Scientist: The target is bacterial phosphopantetheine adenylyltransferase, with the sequence MGKRVVYPGTFDPPHYGHLDIVKRSARIFDEVVVAVAKKPRKFLLFDAEERVKMFEKMVEDIPNVEVKMFDCLLVDFMKREGINVIVRGVRLFTDFEYELQIALTNYKLAGVETVFMMPSQEYIHISSTIVRDVASYCGDLDNMVHPYVKQKLREKFNCGS

The starting minibinder is MKVLVILLEIEEGEDGEEEVDVYPSMGDNPDDVSEESFESSRVDRLTVDEARELVDSLLDAAQ

This is the structural model for those sequences.
């Protein structure tokens, strides 16, 4: 019996750094659930349904990945889905000790395991904050996000064709 | 039941084959899991299939 894991996040918007982690995880685990956190819209560029659709477009060619939305504690979502393993991306410039403390806290709270996935150097610099900032000036997004996500960003900021 | 945290790195090796490095850290309680334990426990140059088997085995052992 294979392992089913969750990759949680806000994904506002999803980008190639997120896709890289999902692709790598999909090679190691039997099923990967991308779990999109709903969160209040006034703090996010896109609502949850939009972010789910964006991620679905990014992963449509990966058969063992599904995208779901949750509006509860992550560990409660995991219990309902029968998932005991969390995947998180770890960047070279991220404080790994901080991420380790979060993983150990989740273990203490709910008995869940954490697997850290290293991204490729090509995508390590991408964040949703940088993506949103570049998009707000109608900048070049081609190496940062999927074409569908690029289209939605350009519509949001009225960047023309 | 053991506390387990795993770090995974997948890279393209020579001849285009993917190689996986697995850095497990496992102990009887959270205080046994540290950055030092990841370095001492590294298993490198696994095929994807070998890495899947190892990770599955580690997760099963922790539960």
């Amino acid at each position: 019996m294979g392992k089913r894991v969750v990759y949680p996040g806000t994904f506002d918007p999803p980008h190639y750094g997120h896709l890289d982690i999902v692709k790598r995880s999909a090679r190691i685990f039997d099923e990967v659930v991308v779990a999109v956190a709903k969160k209040p819209r006034k703090f996010l560029l896109f609502d949850a349904e939009e972010r789910v659709k964006m991620f679905e477009k990014m992963v449509e060619d990966i058969p063992n990945v599904e995208v779901k939305m949750f509006d509860c504690l992550l560990v409660d979502f995991m219990k309902r889905e029968g998932i005991n393993v969390i995947v998180r991306g770890v960047r070279l410039f991220t404080d790994f000790e901080y991420e380790l403390q979060i993983a150990l806290t989740n273990y203490k709270l709910a008995g869940v395991e954490t697997v850290f996935m290293m991204p490729s150097q090509e995508y390590i610099h991408i964040s949703s904050t940088i993506v949103r900032d570049v998009a707000s000036y109608c900048g070049d997004l081609d190496n940062m996000v999927h074409p569908y996500v690029k289209q939605k960003l350009r519509e949001k900021f009225n960047c023309g064709s | 039941m053991k506390v387990l945290v795993i770090l995974l790195e997948i890279e393209e090796g020579e001849d285009g084959e993917e190689e996986v490095d697995v850095y497990p850290s496992m102990g009887d309680n959270p205080d046994d899991v540290s950055e030092e334990s990841f370095e001492s426990s590294r298993v490198d140059r696994l095929t994807v299939d070998e890495a899947r088997e190892l990770v599955d085995s580690l997760l099963d052992a922790a539960q």

Colleague: All structures and binding outcomes here are computed predictions, not measurements.

Scientist: The first trial is G27E. The binder's Gly27, in its second strand, has no consistent contact with the target. Does the substitution hurt binding?

Colleague: No, predicted binding is essentially unchanged. Glu27 finds no steady partner either, which probably explains the indifference. The starting design remains the parent sequence.

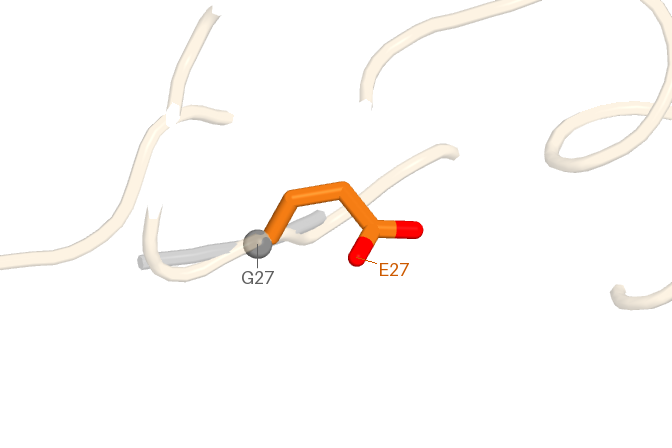
G27E, with no target residue near enough to draw; close-ups show old side chains in gray, new ones in orange and target residues in blue. The close-ups each come from a single predicted structure, whose polar contacts are dashed; the description keeps to bonds found in a majority of the models.

Scientist: In the binder's first helix, Glu35 sits near the target's like-charged Glu97. In its second, Ala62 grazes the target's Glu113. Is E35R+A62F worth making?

Colleague: Probably not; binding is predicted to fall, so we keep neither. The variant has no reliable pose to inspect. Arginine ought to complement Glu97, but I can't separate its effect from that of the bulky phenylalanine.

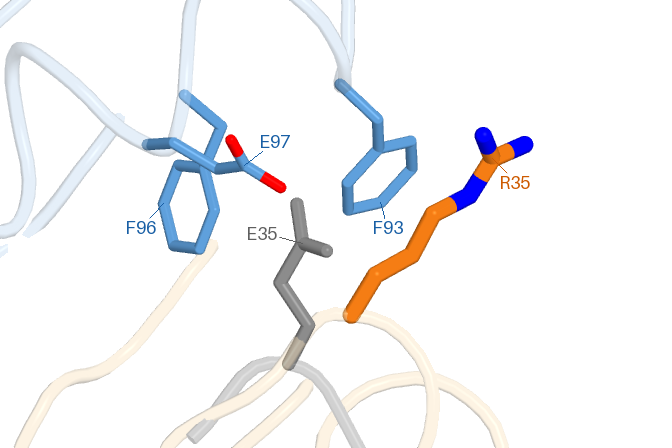
E35R with the target's Phe93, Phe96 and Glu97.

Scientist: Ile10, in the binder's first strand, packs against the target's Arg24 and Ile28 and makes a backbone hydrogen bond with Arg24. Is I10M worse than the parent sequence?

Colleague: No, they're predicted to be comparable. Met10 keeps those contacts and also reaches the target's Arg27. One hydrophobic side chain seems to stand in for another, and the parent sequence stays.

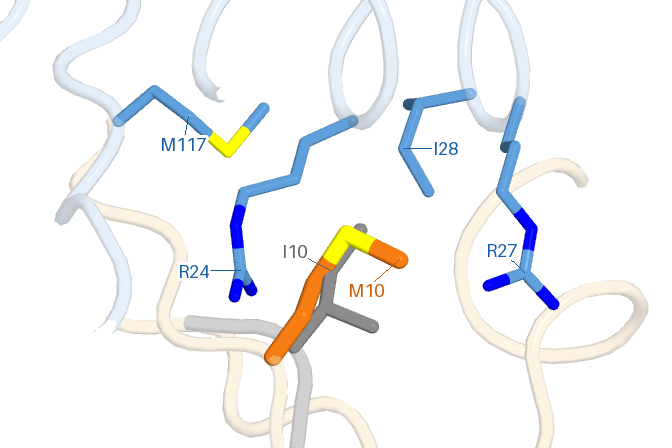
I10M with the target's Arg24, Arg27, Ile28 and Met117.

Scientist: Ala51, in the binder's second helix, only brushes the target's Ile28. What is the net effect of A51K?

Colleague: A large predicted loss, with no dependable pose, so it is dropped. A long, charged lysine may not fit where alanine sits beside a hydrophobic residue. A light contact needn't mean spare room.

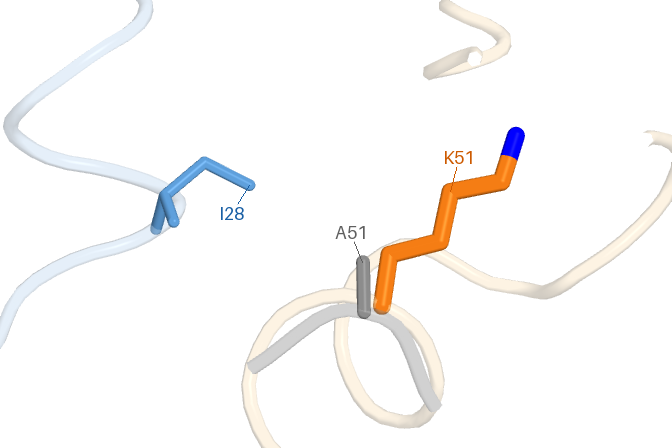
A51K with the target's Ile28.

Scientist: Next door, the binder's Arg52 hydrogen-bonds to the backbone of the target's Arg27 and Ile28, packs against Ile28 and forms a salt bridge with Asp30. Does R52Y retain, exceed or fall short of the parent's binding?

Colleague: It falls short in the prediction, and its placement is uncertain. Tyrosine has neither arginine's positive charge nor its several hydrogen-bond donors, so it probably can't sustain that network. Arg52 stays.

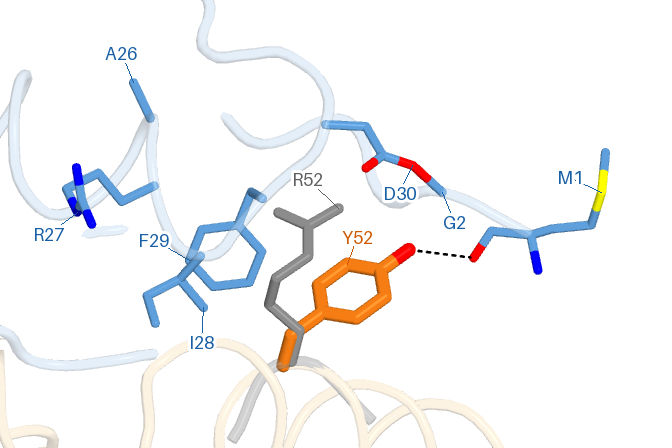
R52Y with target residues including Arg27, Ile28, Phe29 and Asp30.

Scientist: Further along that helix, Leu59 rests against the target's Lys3, Val85 and Glu113. Does L59E hurt binding?

Colleague: Yes, predicted binding drops sharply, and we keep leucine. There is no trustworthy pose, but I suspect that losing hydrophobic packing and bringing a negative charge near Glu113 outweigh any attraction to Lys3.

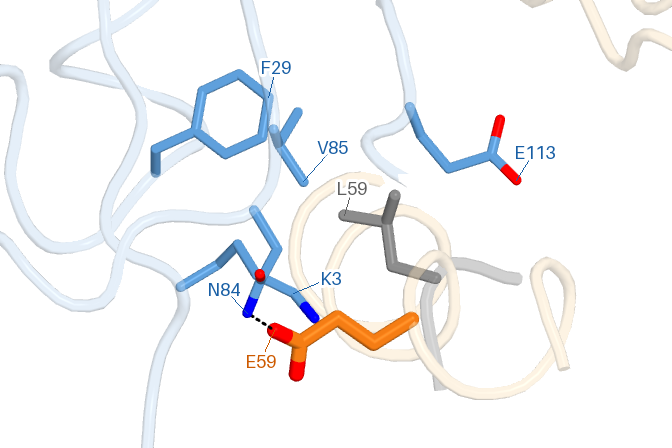
L59E with the target's Lys3, Phe29, Asn84, Val85 and Glu113.

Scientist: I'm thinking about E9R+A62L. The binder's Glu9, in the first strand, leans on the target's Met118, and Ala62 has its faint contact with Glu113. Worth it?

Colleague: Probably not; weaker binding is expected, with no convincing pose, so both are left behind. Both pairs that enlarge Ala62 fare worse, which hints at limited room, but the charge reversal at position 9 could equally be responsible here.

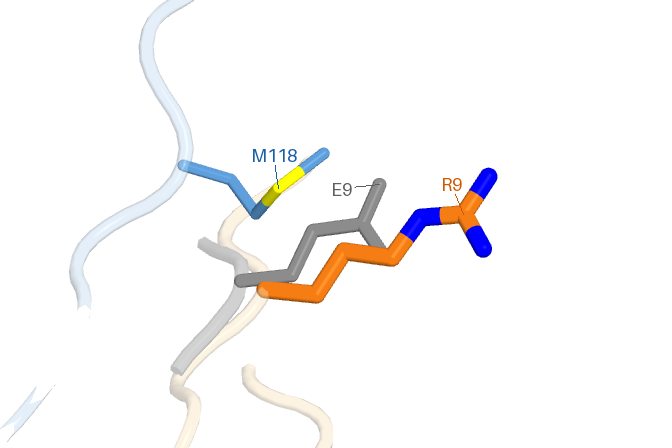
E9R with the target's Met118, the variant laid onto the earlier design's pose.

Scientist: Back to the binder's Glu35, beside the target's Glu97. Is E35L worse than the parent sequence?

Colleague: No, it's predicted to be better. Leu35 packs against the target's Phe96 and Glu97, and the binder's Met1 picks up the target's Gly111. Removing the repulsion between two acids likely helps, and leucine suits an aromatic neighbor. E35L joins the parent sequence.

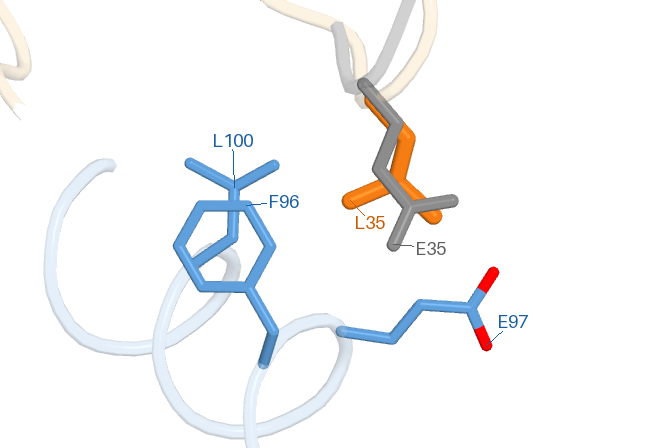
E35L with the target's Phe96, Glu97 and Leu100.

Scientist: Glu18, in the binder's second strand, forms a salt bridge with the target's Arg27. What is the net effect of E18F?

Colleague: No net effect is predicted, so it isn't adopted. Phe18 packs against Arg27, while the binder's Leu7 loses touch with the target's Met118. An aromatic ring can lie along an arginine, which may make up for the salt bridge.

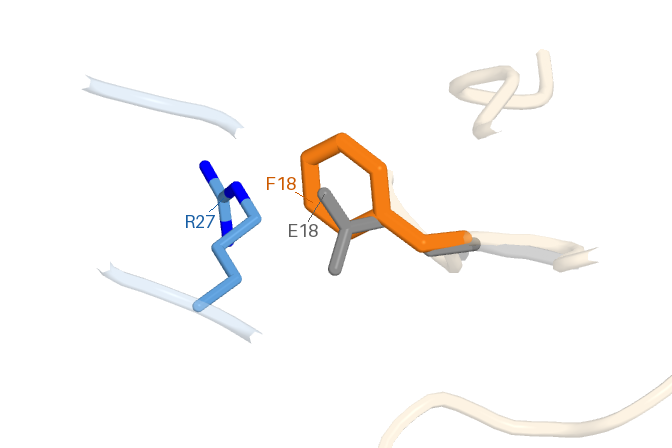
E18F with the target's Arg27.

Scientist: And E18Q, at that same salt bridge? Does it retain, exceed or fall short of the parent's binding?

Colleague: It retains it, by prediction. Gln18 hydrogen-bonds to Arg27 and packs against it, so a negative charge appears dispensable here. The parent sequence is unchanged.

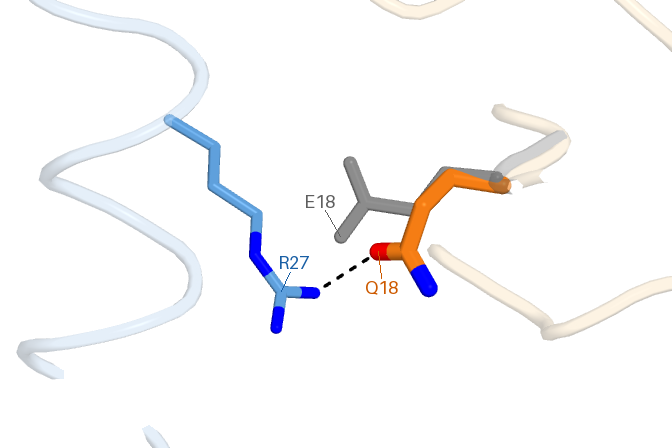
E18Q with the target's Arg27.

Scientist: Val3, early in the binder's first strand, touches the target's Tyr107. Does V3I hurt binding?

Colleague: Yes, it is predicted to hurt, and valine stays. Ile3 still touches Tyr107 and adds the target's Leu104, so the contacts don't explain the loss. Touching more of the target doesn't guarantee a better fit.

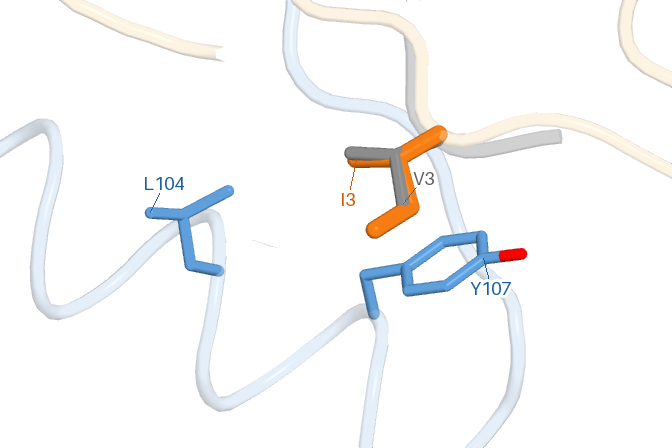
V3I with the target's Leu104 and Tyr107.

Scientist: What about I10M+F38A? The binder's Ile10 now contacts the target's Arg24, Ile28 and Met117, while Phe38, in the first helix, packs against Phe96 and Leu100. Worth it?

Colleague: Probably, yes. A gain is predicted, and both enter the parent sequence. Met10 keeps Arg24, including the backbone hydrogen bond, and Ile28, but not Met117. Ala38 makes no lasting contact, yet the binder's Val5 now reaches the target's Phe96, and Leu7 reaches Phe93 and Phe96. Removing the ring may let the first strand settle against that patch. I10M alone was neutral, but in a different parent, so the credit stays with the pair.

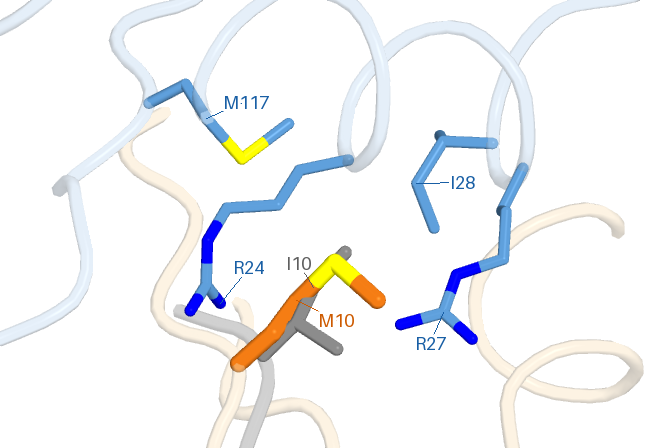
I10M with the target's Arg24, Arg27, Ile28 and Met117.

Scientist: In this parent, Glu18 still has its salt bridge to the target's Arg27. Is E18F worse here?

Colleague: No, it's better in the prediction, and we carry it forward. Phe18 again packs against Arg27, and now the binder's Met10 does too. The two may cooperate around the arginine, which could explain why the same substitution was neutral alongside Ile10.

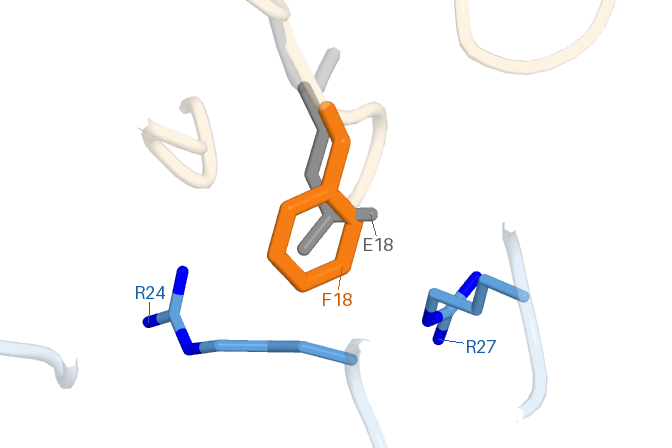
E18F with the target's Arg24 and Arg27.

Scientist: Met10 now lies against the target's Arg24, Arg27, Ile28 and Met117, and the binder's Pro30, in a loop, touches Leu104. What is the net effect of M10Y+P30L?

Colleague: A large net loss is predicted, so neither is kept. Tyr10 hydrogen-bonds to Arg24's backbone and packs against Arg24 and Ile28, but gives up Arg27 and Met117. Leu30 still meets Leu104. The rigid ring may fit poorly, or the loop may need proline's stiffness; this pair can't tell us which.

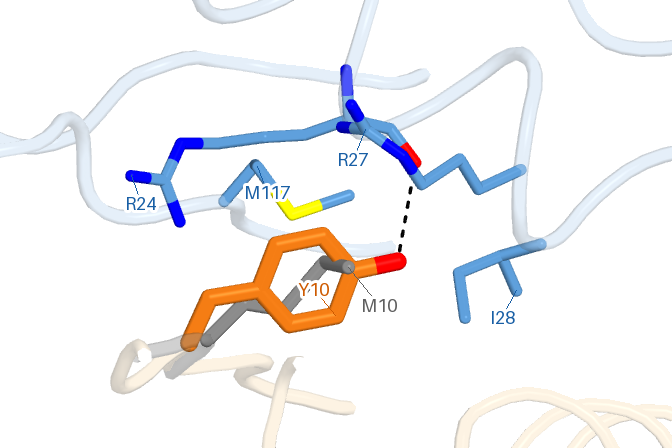
M10Y with the target's Arg24, Arg27, Ile28 and Met117.

Scientist: Ser34, in the loop before the binder's first helix, just skims the target's Phe96 and Leu100. Does S34M retain, exceed or fall short of the parent's binding?

Colleague: It is predicted to fall far short, so serine stays. Met34 finds no stable contact. The binder's Tyr23 also loses the target's Phe93, and its Val33 loses Leu104. A small polar residue just before a helix often caps it, so methionine may disturb the local shape.

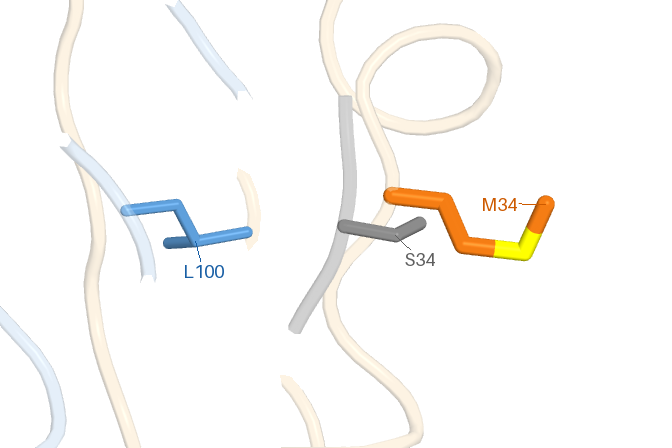
S34M with the target's Leu100.

Scientist: The binder's Leu35 now packs against the target's Phe93, Phe96 and Glu97, and Asp56, in the second helix, against Lys3. Does L35Q+D56S hurt binding?

Colleague: No, the prediction is essentially unchanged, and the parent sequence stands. Gln35 hydrogen-bonds to Phe93's backbone and packs against Phe96, which the binder's Ala38 now touches too. Ser56 still meets Lys3. Unless the two substitutions offset each other, shedding the negative charge at position 35 may matter more than being hydrophobic.

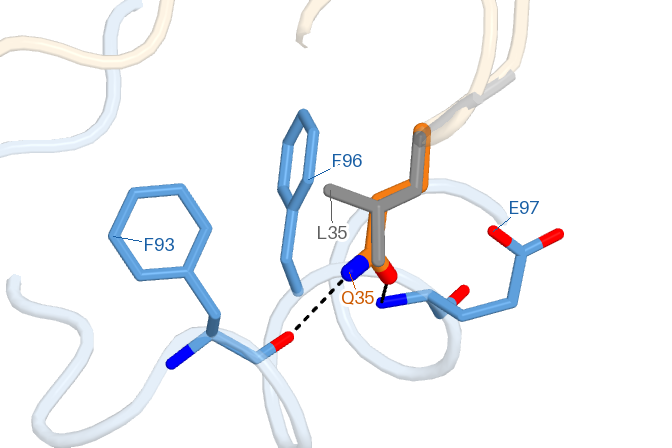
L35Q with the target's Phe93, Phe96 and Glu97.

Scientist: Leu7, in the binder's first strand, sits among the target's Phe93, Phe96, Phe116 and Met118. Is L7M worth making?

Colleague: Not for binding; no change is expected. Met7 touches the same residues, suggesting that this patch accepts either hydrophobic side chain. Leucine remains.

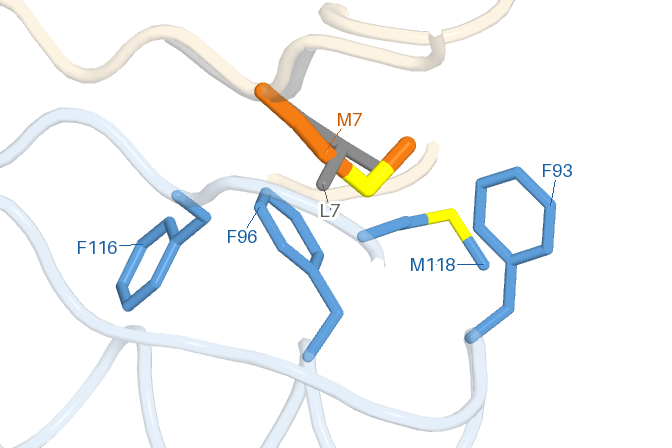
L7M with the target's Phe93, Phe96, Phe116 and Met118.

Scientist: Ser40, in the binder's first helix, has no regular contact with the target. Is S40R worse than the parent sequence?

Colleague: No, their predicted binding is comparable. Arg40 doesn't engage the target either, probably because it lies away from the interface. We leave it out.

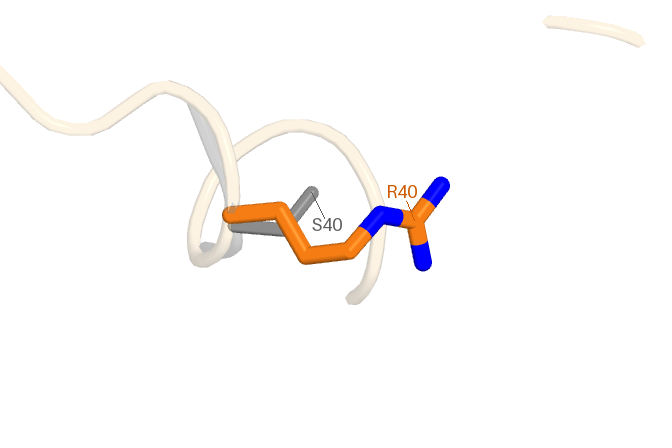
S40R, with no target residue near enough to draw.

Scientist: Which design comes out best overall?

Colleague: The one carrying I10M+E18F+E35L+F38A. It is predicted to bind far better than the start, with a confidently modelled interface. Its sequence is MKVLVILLEMEEGEDGEFEVDVYPSMGDNPDDVSLESAESSRVDRLTVDEARELVDSLLDAAQ

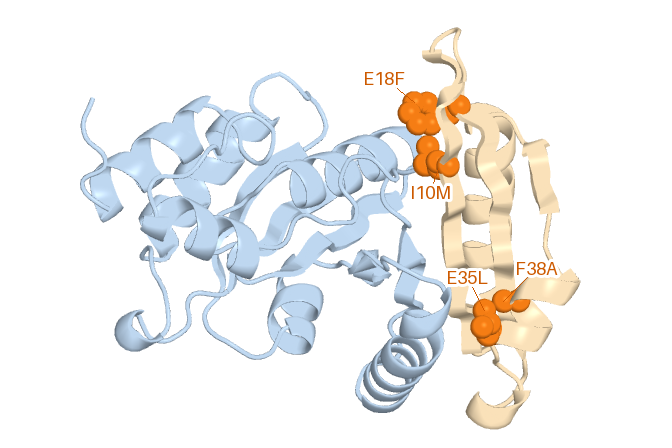
The final complex, with the target pale blue, the binder pale orange and the side chains that differ from the start as orange spheres.

Scientist: So what does this target want from a binder?

Colleague: The predictions favor a strand that pairs with the target's own, with backbone hydrogen bonds from the binder's Ile6 and Leu8 to the target's Thr114, Phe116 and Met118. That strand carries hydrophobic side chains: Val5 and either leucine or methionine at position 7 cover the target's phenylalanine patch, while Leu8 and Met10 meet Ile28 and Met117.

On the binder's second helix, they favor Arg52 for the target's Asp30 and nearby backbone, and hydrophobic Leu59 against Val85. Position 35 does best uncharged beside the target's Glu97. Phe18 is favored against the target's Arg27 once Met10 and Ala38 are in place.

They argue against an acid at binder position 35 or 59, tyrosine at 52, and enlarging Val3, Ser34 or Ala51. Bulk at 62 and the M10Y+P30L combination are also suspect, though those substitutions appear only in pairs. Changes at 27 and 40, which don't touch the target, offer no predicted gain.